User: The target is a Leptospira ribbon-helix-helix domain protein, the antitoxin component of a toxin-antitoxin system.

Target sequence: METEFTYDELRELSYLVWNKRTKLREQADGYMRSKAICDDAIFKKLAERTEAEFELFKNLESKLEKMKHASRAAG

Starting minibinder: SNEKDLPLPQKIEKIRQLHARLKKHIDEGDDAGFEAELRRYYARMVANGASERLLQQHEQIINAGDKKTAEEKLAMVLQVAVAVVEEQAAQ

Here is the predicted structure of the unmutated complex.
């Protein structure tokens, strides 16, 4: 079915999601460093928003890993 | 002799001044002044030998249009400014 991902597709999606999650971690940390220099509420606001996006991608990564395991086990 | 040779406290003060100018433009609703400040900072990065990676990163901010709010652009520029200082310290 064209709606099902293969194991290889799931592996590649997992790498992309891991990359995004890692960059979101770095971005949130960068906002907090800027806050330490320029004590502006915008940095905490954006760090919190970035943390929320980080959690979304962390959960997506977990789902993809479960799908990847199920795909390999079915094969 | 130029900004890259300044002691760290003076580099940090320049970052605070950049933040204050961008924030003032936001508070006054001065979109044109805000965008002009982004381009002036790009020119300063070139003059001070910032890496191609950081120049490209800043250019993405300049070219973001309405995909990013002015507050988001301010925060991203400050991250670039901190990264410039970090690059200089590593050399």
């Amino acid at each position: 079915m064209e709606t099902e991902f293969t194991y290889d597709e799931l592996r590649e999606l997992s790498y992309l999601v891991w990359n995004k999650r890692t960059k979101l971690r770095e971005q949130a940390d960068g906002y907090m460093r800027s806050k330490a220099i320029c004590d502006d509420a915008i940095f905490k606001k954006l760090a919190e928003r970035t943390e929320a996006e980080f959690e979304l991608f962390k959960n997506l990564e977990s789902k993809l890993e479960k799908m990847k395991h199920a795909s390999r086990a079915a094969g | 002799s130029n900004e890259k040779d300044l002691p760290l406290p003076q580099k940090i003060e320049k970052i605070r001044q950049l933040h204050a100018r961008l924030k003032k433009h936001i508070d006054e609703g001065d979109d044109a002044g805000f965008e002009a400040e982004l381009r002036r900072y790009y020119a300063r990065m070139v003059a001070n030998g910032a890496s191609e990676r950081l120049l490209q990163q800043h250019e993405q901010i300049i070219n973001a249009g309405d995909k990013k709010t002015a507050e988001e652009k301010l925060a991203m520029v400050l991250q670039v400014a901190v990264a410039v200082v970090e690059e200089q310290a590593a050399q």

All structures and effects on binding here are computed from a model of the interface, not measured.

The first round changes binder Gln79 to Lys. What happens?

Advisor: Gln79, in the binder's fourth helix, hydrogen-bonds to the backbone of target Gln27 and rests against Gly30 and Tyr31. The replacement is predicted to boost binding greatly. Lysine gives up the hydrogen bond but lies against the same target residues, and binder Val82 gains contact with target Ile37. Its long, flexible chain may fit this helical surface better than an amide does. This variant becomes the template, the best design so far, on which new replacements are made.

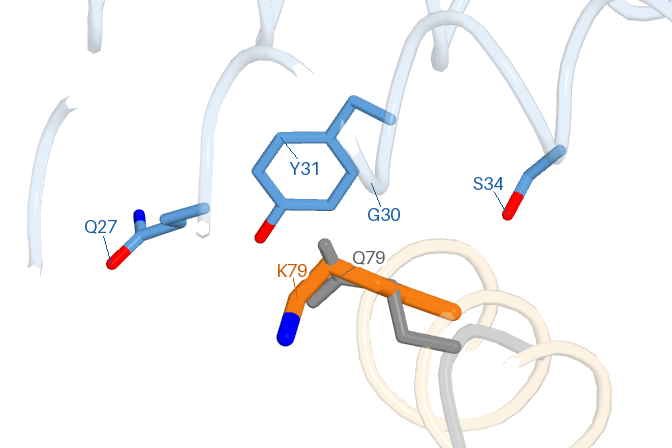
Binder Gln79 to Lys, with the old side chain in gray, the new one in orange, and target Gln27, Gly30, Tyr31 and Ser34 in blue. Only one of the repeated predictions is pictured each time, with dashes for its possible hydrogen bonds; the discussion ignores those that don't recur across predictions.

User: What about the neighboring binder position, Leu78 to Tyr?

Advisor: Leu78 sits against target Phe43. Tyrosine here is predicted to diminish binding sharply, so leucine stays. The binder can no longer be placed reliably on the target, leaving no new contacts to read. A bulky ring with a polar hydroxyl is probably too much for the space beside that phenylalanine.

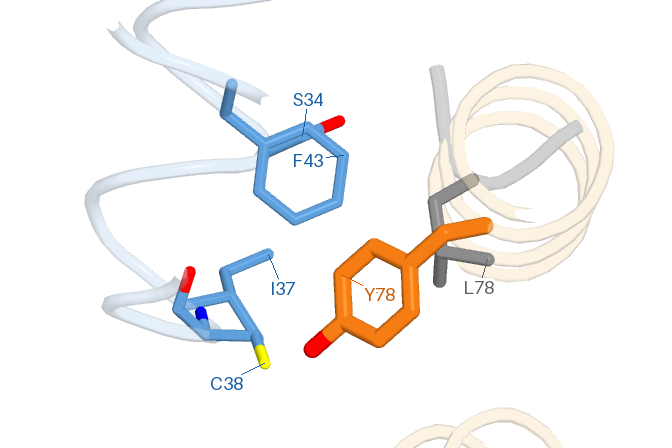
Binder Leu78 to Tyr, shown with target Ser34, Ile37, Cys38 and Phe43.

User: How does binder Asp66 to Gly fare?

Advisor: Asp66 lies in a loop and has no lasting contact with the target. Predicted binding is essentially unchanged, and the template keeps aspartate. Glycine does not engage the target either, which likely explains the tolerance. Binder Lys79 loses its contact with target Gln27, apparently at little cost.

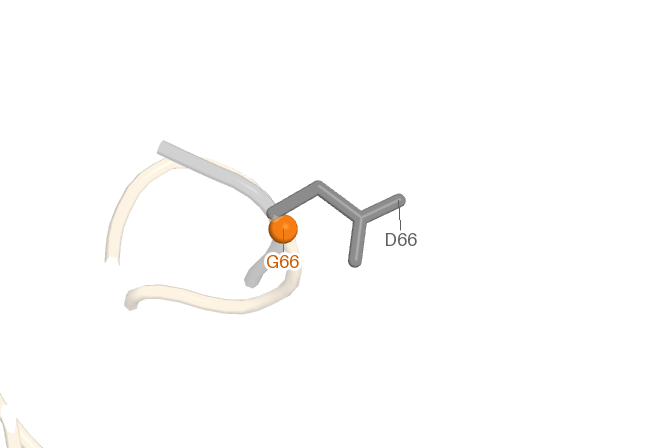
Binder Asp66 to Gly, with no target residue near enough to draw.

User: Next is Glu72 to Asp, in the binder's fourth helix.

Advisor: Glu72 forms a salt bridge with target Arg49 and leans on target Leu46. Shortening it is predicted to diminish binding, and the replacement is dropped. Aspartate keeps both interactions, but binder Lys23 loses its salt bridge to target Asp40, and binder Lys79 leaves target Gln27. Reaching the arginine with a shorter side chain may shift the binder enough to strain contacts elsewhere.

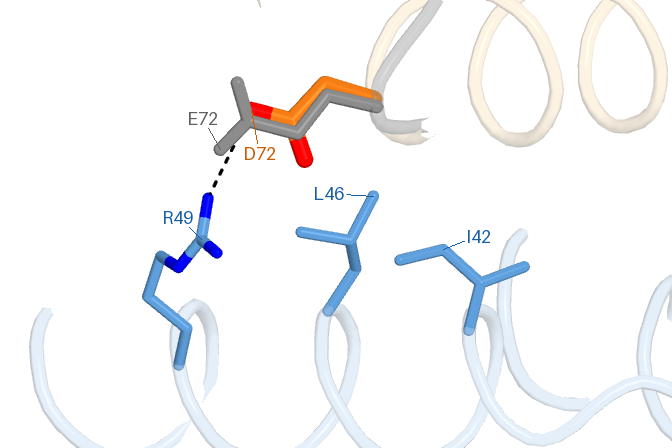
Binder Glu72 to Asp, beside target Ile42, Leu46 and Arg49.

User: And Glu72 to Gly at the same position?

Advisor: The template's glutamate still meets target Leu46 and Arg49. This round is predicted to diminish binding severely and is not carried forward. No dependable bound arrangement emerges. Glycine has no side chain to pair with the arginine and also tends to loosen helices, and either effect could contribute.

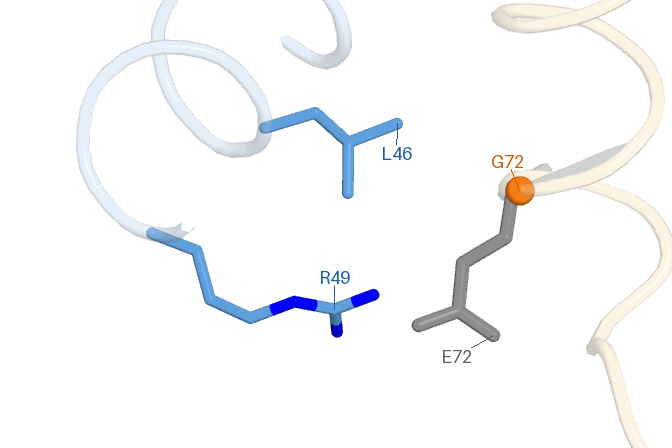
Binder Glu72 to Gly, with target Leu46 and Arg49.

User: What does binder Ala75 to Tyr do?

Advisor: Ala75, also in the fourth helix, nestles among target Tyr31, Ile42, Phe43 and Leu46. The prediction is that tyrosine greatly diminishes binding, so alanine remains. The modelled complex is too uncertain to assign contacts. Most likely a methyl group lets the helix lie close to this hydrophobic patch, whereas a large ring holds the two surfaces apart.

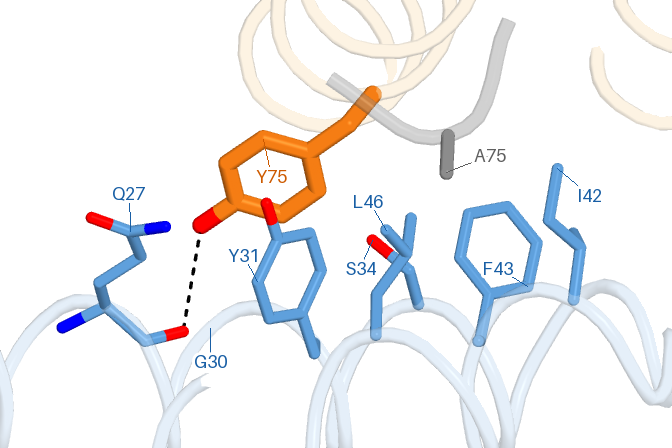
Binder Ala75 to Tyr, among target residues including Tyr31, Ile42, Phe43 and Leu46.

User: What comes of binder Leu74 to Met?

Advisor: Leu74, on the same helix, only grazes target Asp40, Ile42 and Phe43. Methionine is predicted to boost binding and joins Lys79 in the template. It too makes only faint contact, with target Asp40 and Ile42. Binder Leu78 now reaches target Cys38, while binder Glu72, Ala75 and Lys79 lose touch with target Leu46, Tyr31 and Gln27, respectively. The unbranched side chain may let the helix settle differently, but the contacts do not clearly explain the gain.

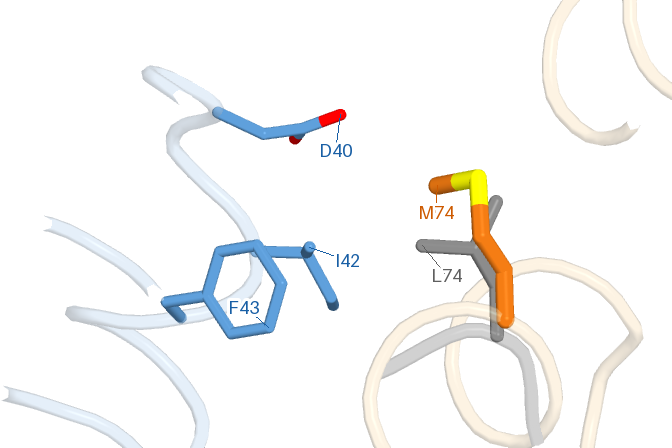
Binder Leu74 to Met, near target Asp40, Ile42 and Phe43.

User: In the binder's first helix, how about Ile15 to Leu?

Advisor: Ile15 lightly brushes target Ile37 and Cys38. The replacement is predicted to diminish binding and is set aside. Leucine actually sits more firmly against target Ile37, though it no longer brushes Cys38. The cause is unclear from these contacts, and closer packing at one spot need not improve the whole interface.

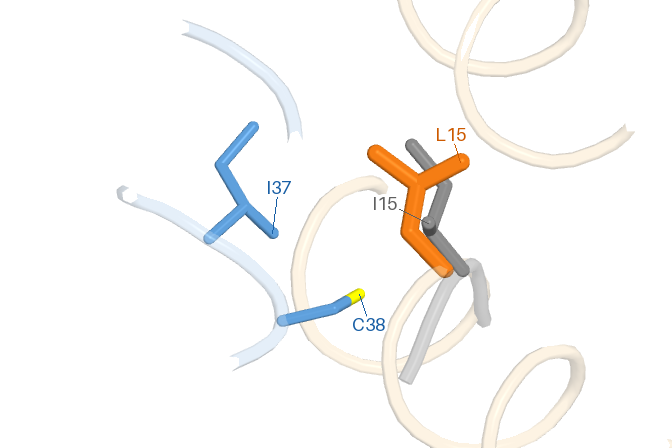
Binder Ile15 to Leu, alongside target Ile37 and Cys38.

User: The next round is binder Leu78 to Ile. How does it compare?

Advisor: In the current template, Leu78 touches target Cys38 and Phe43. A boost in binding is predicted, and the template now carries Met74, Ile78 and Lys79. Isoleucine keeps the contact with target Phe43 but lets go of Cys38. Binder His19 also reaches that phenylalanine, while binder Val82 parts from target Ser34. Together with the tyrosine result, this suggests that the site suits a compact aliphatic side chain, with isoleucine's branching perhaps letting the neighbors fit better around the target's ring.

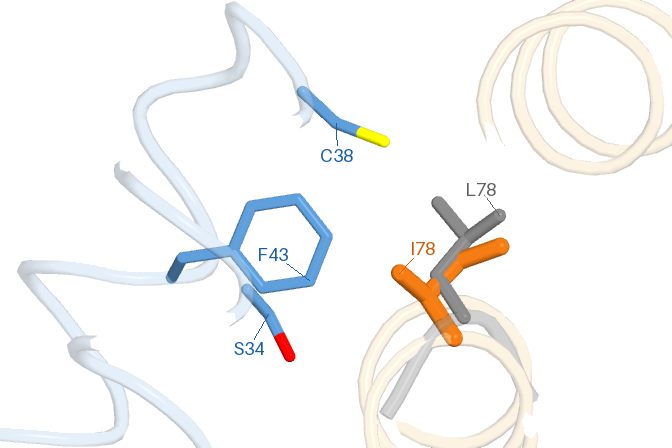
Binder Leu78 to Ile, with target Ser34, Cys38 and Phe43.

User: What about binder Val82 to Tyr, a turn farther along?

Advisor: Val82 rests on target Ile37. Tyrosine is predicted to diminish binding, so valine is retained. The ring contacts target Arg33 as well as Ile37, and binder Ile12 also closes on that isoleucine. The added contacts do not account for the loss, though accommodating the ring may disturb the fit between the helices.

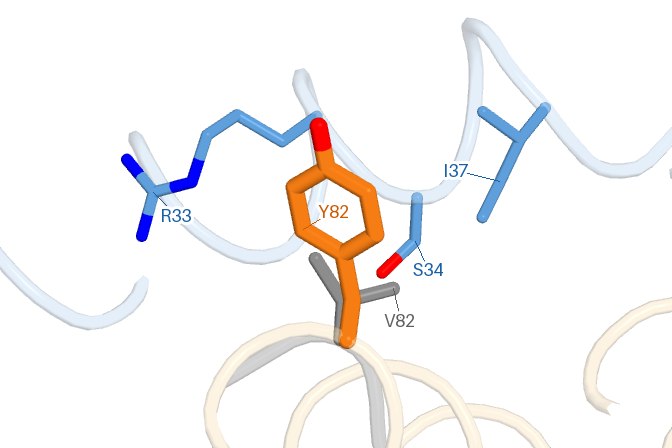
Binder Val82 to Tyr, facing target Arg33, Ser34 and Ile37.

User: How does binder Glu71 to Asp turn out?

Advisor: Glu71, early in the fourth helix, lies against target Ile42 and near the like charge of target Asp40. Binding is predicted to hold steady, and the template stays as it is. Aspartate preserves the isoleucine contact and is no longer close to the target's negative charge, which suggests that this repulsion is not a major burden.

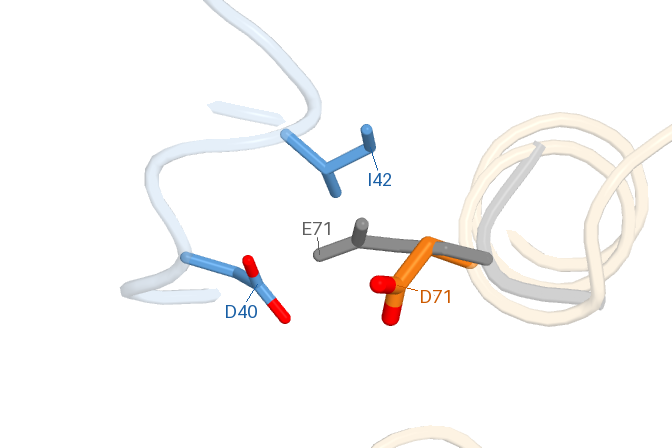
Binder Glu71 to Asp, shown with target Asp40 and Ile42.

User: And binder Glu86 to Ile?

Advisor: Glu86, toward the far end of that helix, lies along target Arg33 and forms a salt bridge with it. No real change in binding is predicted, so glutamate stays. Isoleucine still touches the arginine but cannot pair with its charge. The salt bridge therefore seems dispensable, or else nonpolar contact makes up for it.

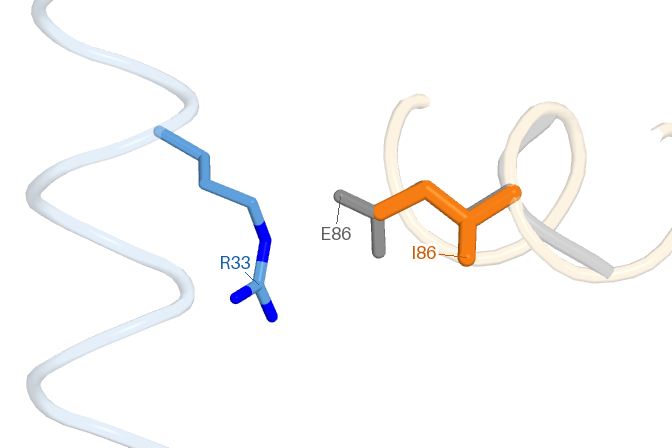
Binder Glu86 to Ile, next to target Arg33.

User: What follows from binder Ile12 to Val?

Advisor: Ile12, in the first helix, just skims target Ile37. The replacement leaves predicted binding about the same and is not adopted. Valine makes a similar glancing contact, so the extra carbon of isoleucine probably contributes little.

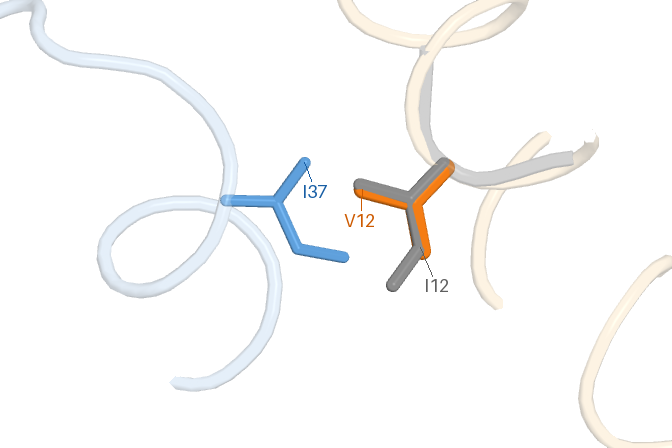
Binder Ile12 to Val, with target Ile37.

User: And Ile12 to Leu instead?

Advisor: The starting point is the same light contact with target Ile37. Leucine is predicted neither to boost nor to diminish binding appreciably, and Ile12 remains. Both Leu12 and binder Arg16 now press against the target isoleucine, but extra packing there seems to bring no net benefit.

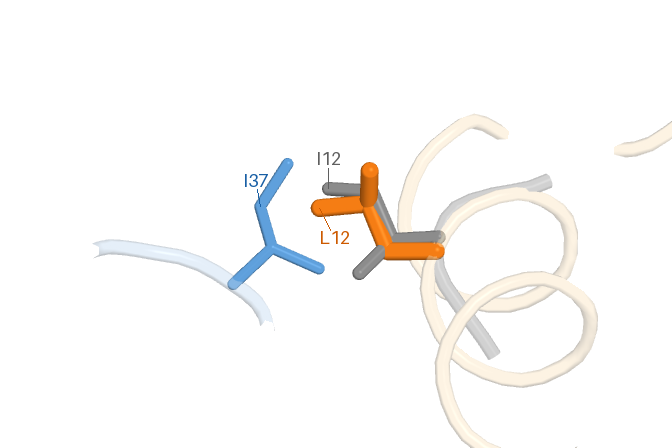
Binder Ile12 to Leu, beside target Ile37.

User: What is the effect of binder Leu55 to Arg?

Advisor: Leu55 belongs to the third helix and makes no consistent contact with the target. Predicted binding stays level, and the template is unaltered. Arginine finds no regular partner on the target either, which is probably why so large a change in chemistry is tolerated.

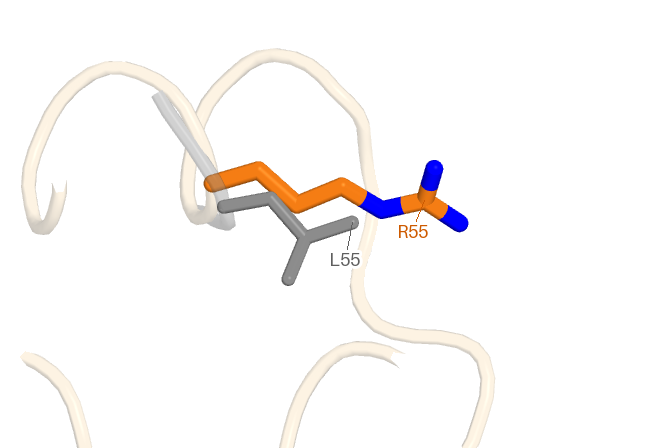
Binder Leu55 to Arg, with no target residue close enough to show.

User: How about binder Glu71 to Met?

Advisor: Glu71 touches target Ile42, with target Asp40 close by. Methionine is predicted to diminish binding drastically and is left out. The variant has no trustworthy placement on the target, so the cause is uncertain. Since aspartate is tolerated, an acidic or at least polar group may matter here, perhaps because negative charge stabilizes the beginning of a helix.

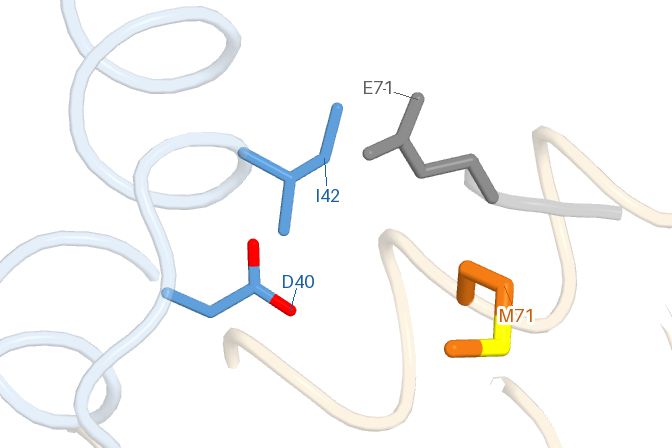
Binder Glu71 to Met, overlaid on the template's pose, with target Asp40 and Ile42.

User: What happens with binder Glu72 to Lys?

Advisor: In this template, Glu72 pairs with target Arg49. Reversing the charge is predicted to diminish binding, so glutamate is kept. Lysine loses the salt bridge and only brushes target Leu46. Binder Lys68 is no longer near the like charge of target Arg49, but that relief apparently falls short. Along with the aspartate and glycine rounds, this suggests that the position needs both negative charge and glutamate's reach.

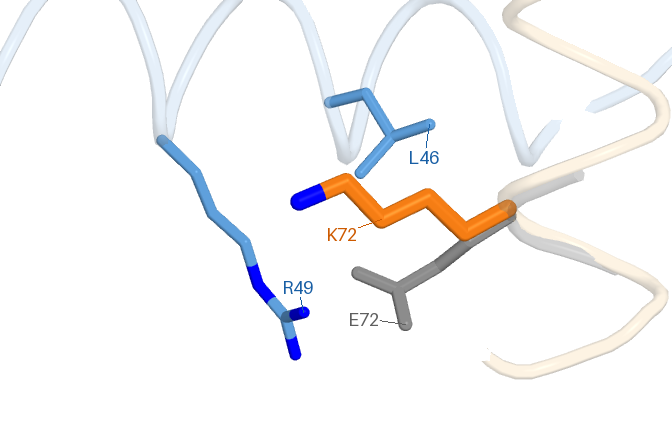
Binder Glu72 to Lys, with target Leu46 and Arg49.

User: Which design is best overall, and what does this target want from a binder?

Advisor: The best of the series combines Gln79 to Lys, Leu74 to Met and Leu78 to Ile. Together they are predicted to boost binding greatly over the start, with a confidently modelled interface.

Final sequence: SNEKDLPLPQKIEKIRQLHARLKKHIDEGDDAGFEAELRRYYARMVANGASERLLQQHEQIINAGDKKTAEEKMAMVIKVAVAVVEEQAAQ

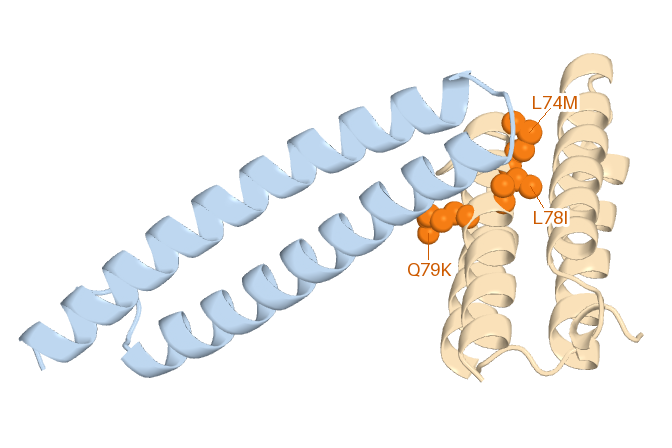
The whole final complex, with the target in pale blue, the binder in pale orange, and side chains that differ from the start as orange spheres.

The predictions favor a binder whose fourth helix meets the target's hydrophobic surface with modest side chains: Ala75 against target Ile42 and Phe43, Ile78 against Phe43, and Val82 against Ile37. They also favor the long chain of binder Lys79 over target Gly30 and Tyr31, and a flexible Met74 at the margin.

Polar contacts surround this patch. Binder Glu72 pairs with target Arg49, and binder position 71 does well with either acidic residue. From the binder's first helix, Arg16 hydrogen-bonds to the backbone of target Ile37, while His19 and Lys23 engage target Asp40, although no round tests those binder residues directly.

On the binder, the predictions argue against tyrosine at 75, 78 or 82, shortening Glu72 or reversing its charge, methionine at 71, and leucine at 15. Binder positions 12, 55, 66 and 86 tolerate the replacements tried, with no predicted gain in binding.